# Minibinder variants against the bacterial antitoxin igA-2

Target, antitoxin igA-2: MSKILAEIHQEVQGLHRAGFVDDVTMRTFDMLCLRPVKQFGPAEIRALRERENVSQPVFALYLNVSKKAVQKWERGEAQPNSAAMKLLSLVERNGLQILA

Starting binder: ELARKRRAIQILVRLAIKAILVSDVPEELIAGLIDYGEKVVIARARKRGKSPAEAVALHRGLMAETIRRRDEGRAGEVDPDRDTAEFLRRLDQ

Co-folded model of the target and the binder:
């Protein structure tokens, strides 16, 4: 978890305990600040690429991986490494253009 | 109470400014901090018998300027603590 996300979470929890943040809003901040390492399975990777409206070769170019790596991920024949999982997470949160 | 609302505004505004300046904060989280800060700003203005519209304009102006500075590559010129303090001073007027 990044230092800034931890700081935001801690402060908002304090506001929740003080009655300024309701339970529904607090759960939203929990979800956004305490994001687990998201697991990108084959379907999730394909859905992310299709959401960004790019081909496998173009997606691979943005991620700085081979086209074959993206193909294998989408077929379930390989998993992204930790660096690739991080990049996929950035794209999921911010859109593909964050990598341009 | 008013003092507690002021403290909550201080926390939310400072956090929003810091979150805007850092590239690894999701935009949804930034929006949430701004939106909730605005709600507390409105609630405090009403309790003080002040214009919520004027208070919201000050808050939105600060957030927009912070975002503009980030987008212009001038994030280093933003001091979250100083900007929050100045905002609260203006809000209290």

All structures and effects described here are a model's predictions, plausible but untested by experiment.

## Leu15Met

Leu15, in the binder's first helix, lies against target Ile8 and Glu11. With methionine there, predicted binding is about the same, and the starting design stays. Met15 keeps these contacts and reaches target Glu7, so a flexible nonpolar chain of similar size seems to do the same job.

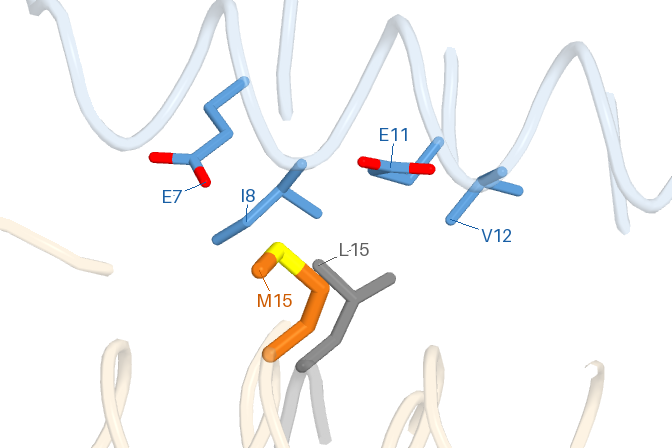
Leu15Met beside target Glu7, Ile8, Glu11 and Val12, with the old side chain gray, the new one orange and target residues blue. Only one of the repeated predictions is pictured each time, with dashes for its possible hydrogen bonds; the text goes by what most predictions agree on, which may be fewer bonds.

## Lys5Met

Binder Lys5, also in the first helix, touches target Phe20. Methionine is expected to make little difference and is not kept. It meets the same ring, which suggests that the contact does not need lysine's charge.

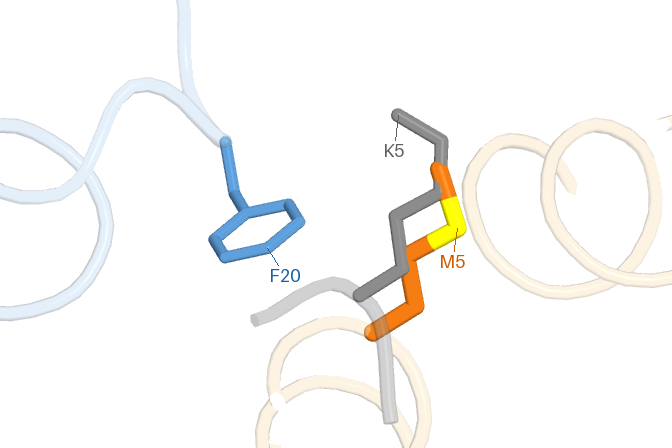
Lys5Met next to target Phe20.

## Gly32Leu

Gly32, in the binder's second helix, only grazes target Phe29. The leucine mutant is a better predicted binder and becomes the best design so far. Its side chain rests against target Thr28 and Phe29, probably covering surface that glycine leaves open. Leucine also favors a helix more than glycine does, which may contribute.

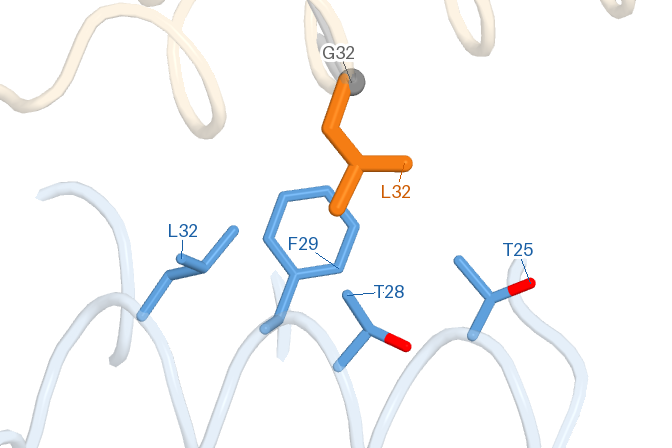
Gly32Leu with target Thr25, Thr28, Phe29 and Leu32.

## Val25Phe

Val25, in the loop between these binder helices, contacts target Ile4, Leu5 and Ile8. With phenylalanine, the design is predicted to bind more weakly, so valine stays. The ring keeps those partners and adds target Met1, but binder Leu29 loses its contact with target Ile8. The extra bulk may disturb the neighboring fit.

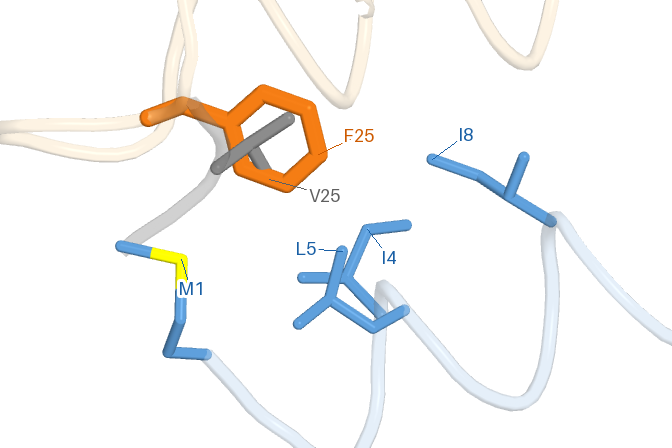
Val25Phe among target Met1, Ile4, Leu5 and Ile8.

## Leu15Lys

In the best design so far, binder Leu15 touches target Glu7, Ile8 and Glu11. Lysine makes a poorer predicted binder and is dropped. It retains these neighbors and forms salt bridges to the glutamates, while binder Arg14 loses its bridge to target Glu7. The new pairings probably fail to repay that loss and the cost of placing a charge beside target Ile8.

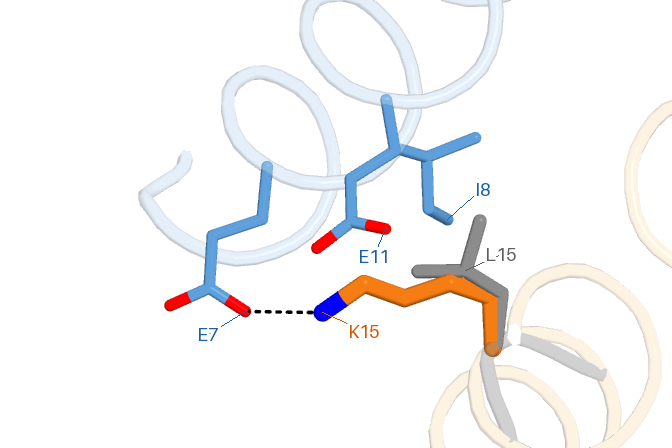
Leu15Lys near target Glu7, Ile8 and Glu11, with the old binder laid onto the new pose.

## Leu29Lys

Binder Leu29, in the second helix, nestles among target Ile8, Phe29, Leu32 and Cys33. A change to lysine is expected to hurt badly and is not carried forward. The model cannot place this mutant reliably, so its contacts are unknown. Burying a charge among nonpolar side chains is the likely problem.

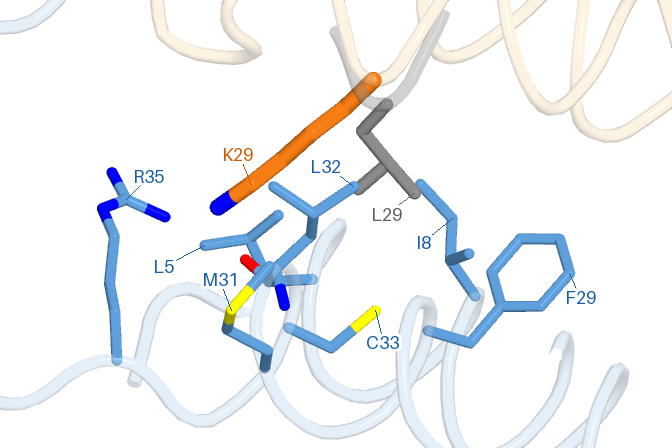
Leu29Lys laid onto the earlier design's pose, near target Ile8, Phe29, Leu32 and Cys33.

## Val22Ser

Val22, in the binder's loop, touches target Ile4. The serine mutant is predicted to bind more tightly, making Gly32Leu+Val22Ser the best design so far. Ser22 still meets Ile4, and binder Asp24 gains contact with target Ser2. A smaller, polar residue may let the loop settle more comfortably against the target.

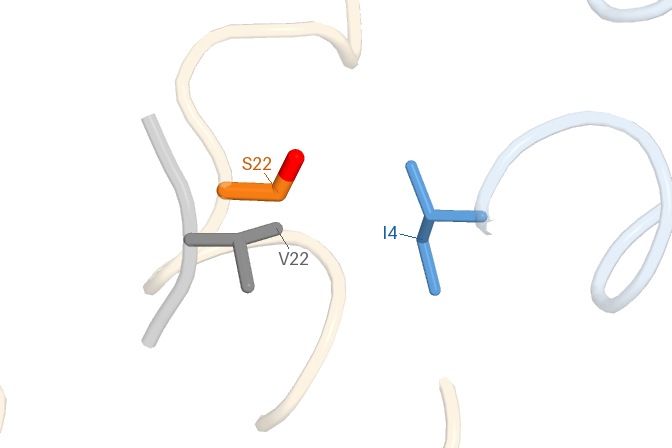
Val22Ser beside target Ile4.

## Asp24Glu

Binder Asp24 now rests against target Ser2. Lengthening this loop residue to glutamate leaves predicted binding essentially unchanged, and aspartate stays. Glu24 adds a hydrogen bond to Ser2, perhaps worth little because water can satisfy the same groups.

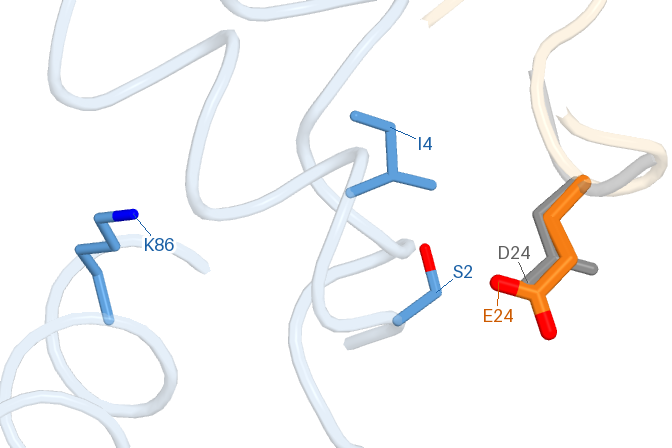
Asp24Glu with target Ser2, Ile4 and Lys86.

## Leu15Pro

Proline replaces binder Leu15, the first-helix residue facing target Glu7, Ile8 and Glu11. The mutant is a far poorer predicted binder and is set aside. Pro15 hardly reaches Ile8 and Glu11, and binder Arg4 loses its hydrogen bond to the backbone of target Ala18. Proline lacks the backbone NH that a helix relies on, so it probably distorts the helix as well as removing contact surface.

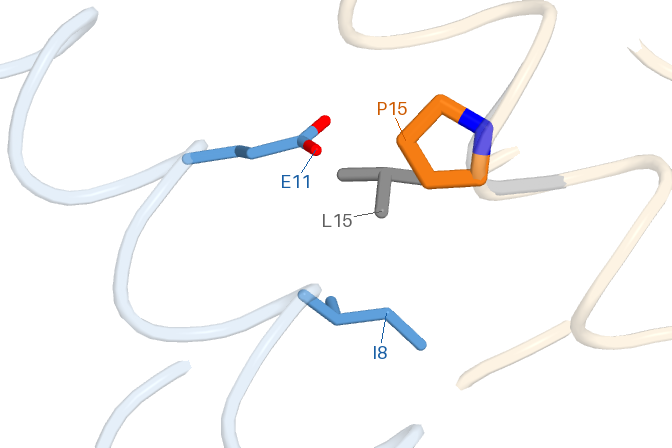
Leu15Pro near target Ile8 and Glu11, with the old binder laid onto the new pose.

## Leu33Ala

Leu33, in the binder's second helix, contacts target Ile8 and Phe29. Shortening it to alanine is expected to hurt, so leucine remains. Ala33 loses Ile8 and only brushes Phe29, likely leaving a gap in the nonpolar interface.

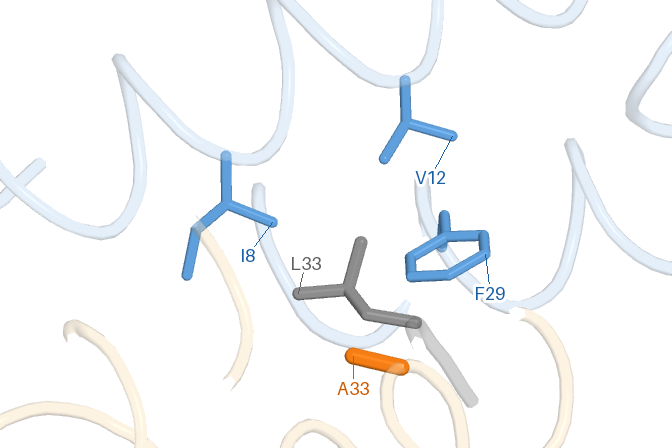
Leu33Ala with target Ile8, Val12 and Phe29.

## Arg4Asn

Arg4, early in the binder's first helix, lies against target Phe20 and hydrogen bonds to the backbone of target Ala18. The asparagine mutant is predicted to bind about as well and is not adopted. Asn4 touches Phe20 without the hydrogen bond, suggesting that the bond adds little.

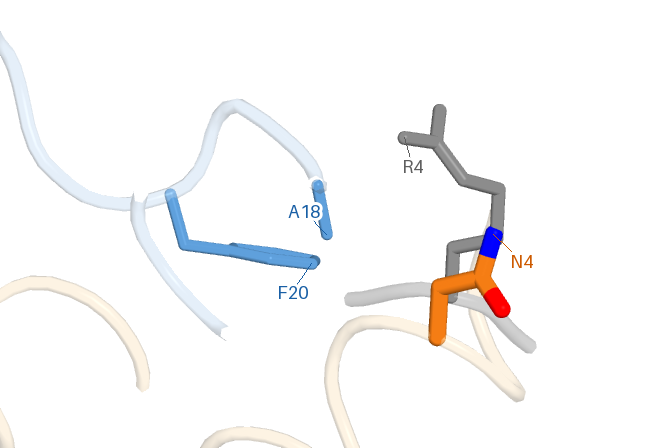
Arg4Asn beside target Ala18 and Phe20.

## Arg4Lys

Lysine preserves the positive charge of binder Arg4 beside target Ala18 and Phe20. Predicted binding holds level, and arginine stays. Lys4 keeps only the Phe20 contact, and its charge offers no apparent advantage over asparagine.

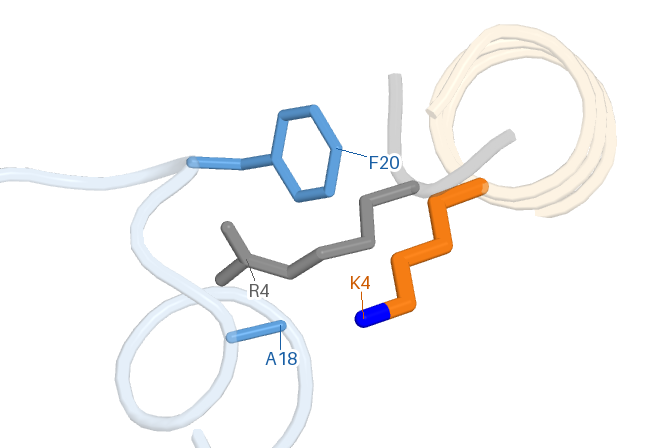
Arg4Lys with target Ala18 and Phe20.

## Arg4Leu

Leucine puts a nonpolar side chain where binder Arg4 meets target Ala18 and Phe20. The change is expected to neither help nor hurt and is left out. Leu4 also leans on Phe20, but the site may be too peripheral to reward added hydrophobicity.

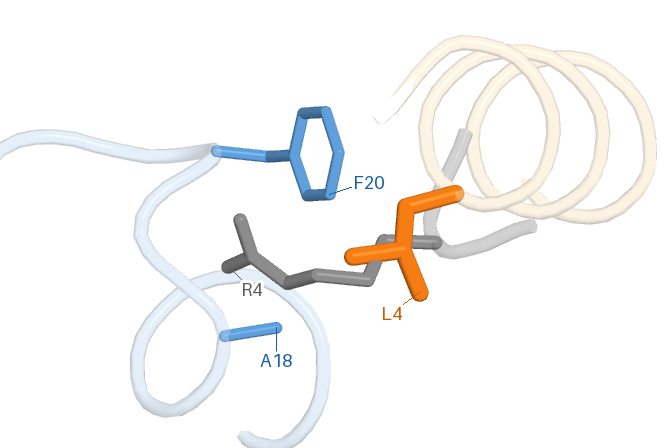
Arg4Leu near target Ala18 and Phe20.

## Arg4Pro

Binder Arg4, with its contacts to target Ala18 and Phe20, next becomes proline. This is a comparable predicted binder, so arginine again remains. Pro4 loses the hydrogen bond and only skims Phe20, implying that both interactions are dispensable. Helices often accept proline in their first turn, which may explain the contrast with binder position 15.

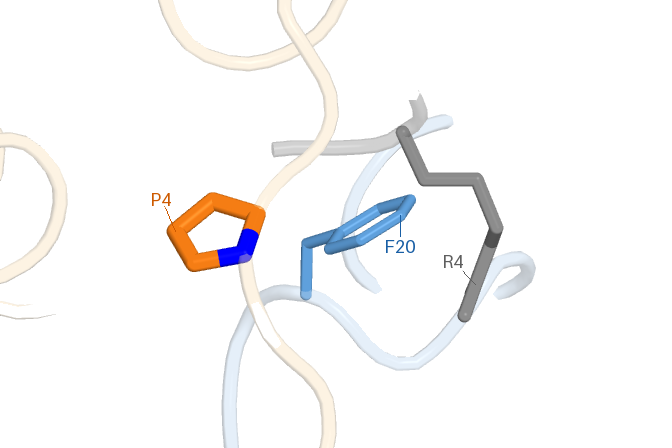
Arg4Pro beside target Phe20, with the old binder laid onto the new pose.

## Glu27Asp

Glu27, in the binder's second helix, has no lasting contact with the target. Aspartate has no clear effect on predicted binding and is not kept. It likewise finds no consistent partner, which probably explains the indifference.

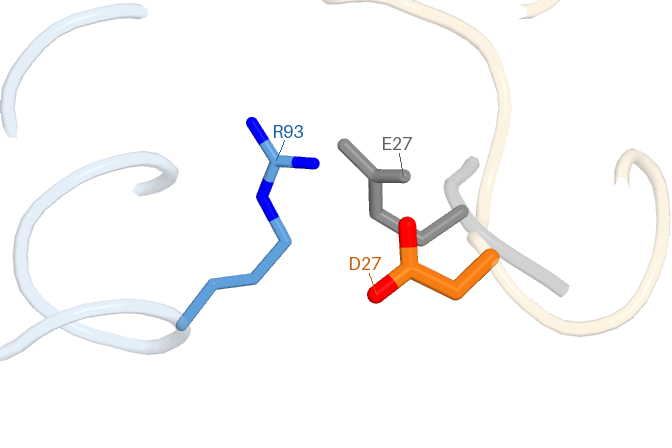
Glu27Asp with target Arg93.

## Pro26Asp

Binder Pro26, in the loop, makes only glancing contact with target Leu5. The aspartate mutant is predicted to bind about equally well, and proline stays. Asp26 forms a salt bridge with target Arg35, whose benefit may be offset by solvent exposure or a looser loop.

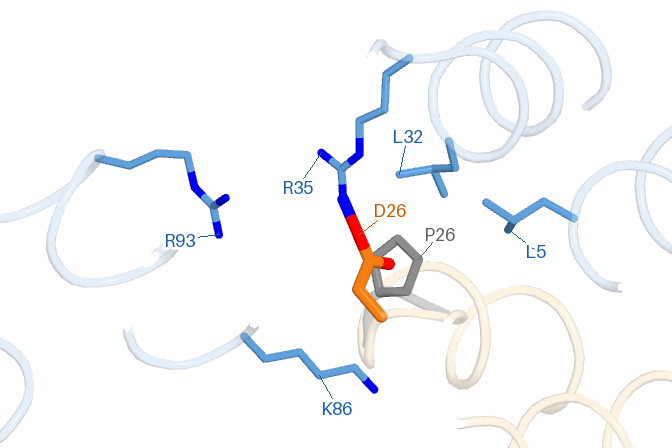
Pro26Asp with target Leu5, Leu32, Arg35, Lys86 and Arg93.

## Tyr36Phe

Tyr36, in the binder's second helix, touches target Val21 and Thr25 and hydrogen bonds to the backbone of target Phe20. Phenylalanine leaves predicted binding much as it is and is not adopted. Lacking the hydroxyl, the ring contacts Phe20 and Val21 with no hydrogen bond, so that bond appears unnecessary.

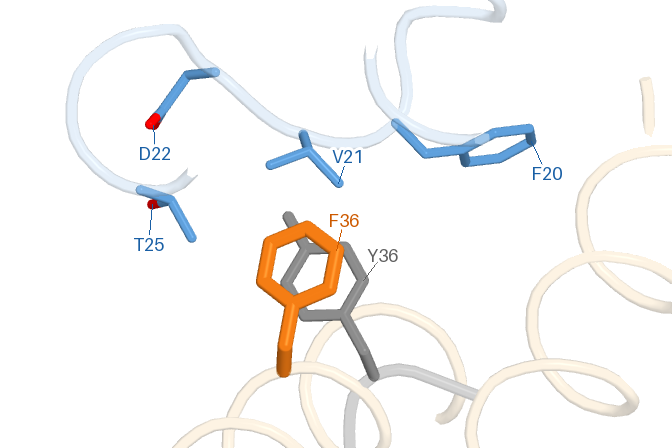
Tyr36Phe beside target Phe20, Val21, Asp22 and Thr25.

## Tyr36Ser

Serine removes the ring with which binder Tyr36 reaches target Phe20, Val21 and Thr25. This mutant is a better predicted binder, and the change is kept. Ser36 only lightly meets target Thr25 and Phe29, while binder Leu32 gains contact with Thr25. Since phenylalanine is neutral, the benefit plausibly comes from shedding aromatic bulk and letting the nearby leucine fit more closely.

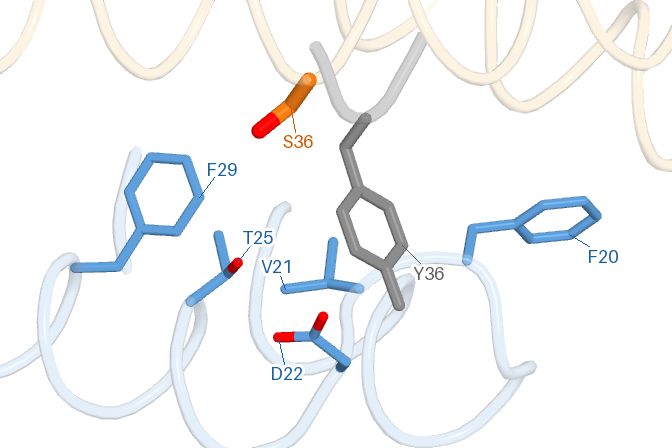
Tyr36Ser with target Phe20, Val21, Asp22, Thr25 and Phe29.

## Val22Ser+Gly32Leu+Tyr36Ser

The best design overall carries these three changes. It is a far better predicted binder than the start, and its interface is modelled with confidence.

Final binder: ELARKRRAIQILVRLAIKAILSSDVPEELIALLIDSGEKVVIARARKRGKSPAEAVALHRGLMAETIRRRDEGRAGEVDPDRDTAEFLRRLDQ

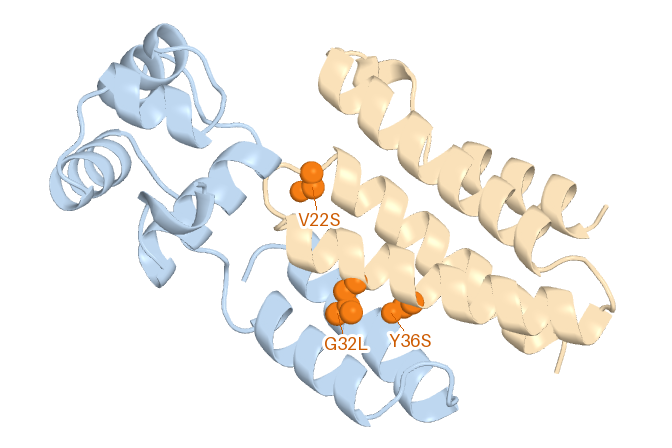
The final complex, with the target pale blue, the binder pale orange and the side chains of Val22Ser+Gly32Leu+Tyr36Ser as orange spheres.

The predictions favor a nonpolar core around target Ile8 and Phe29, supplied by leucines at binder positions 29, 32 and 33, leucine or methionine at 15, and a compact valine at 25. Beside this core they prefer small, polar serines at binder positions 22 and 36. Binder Ile11 and Leu12 cover target Leu15, and binder Arg14 and Lys18 pair with target Glu7, although none of these binder residues is varied here.

Binder position 4 accepts very different side chains, and 5, 24, 26 and 27 tolerate the changes tried, with no predicted gain from an added hydrogen bond or salt bridge. The predictions argue against lysine at binder position 15 or 29, proline within the first helix at 15, a bulky ring at 25, and a side chain as short as alanine at 33.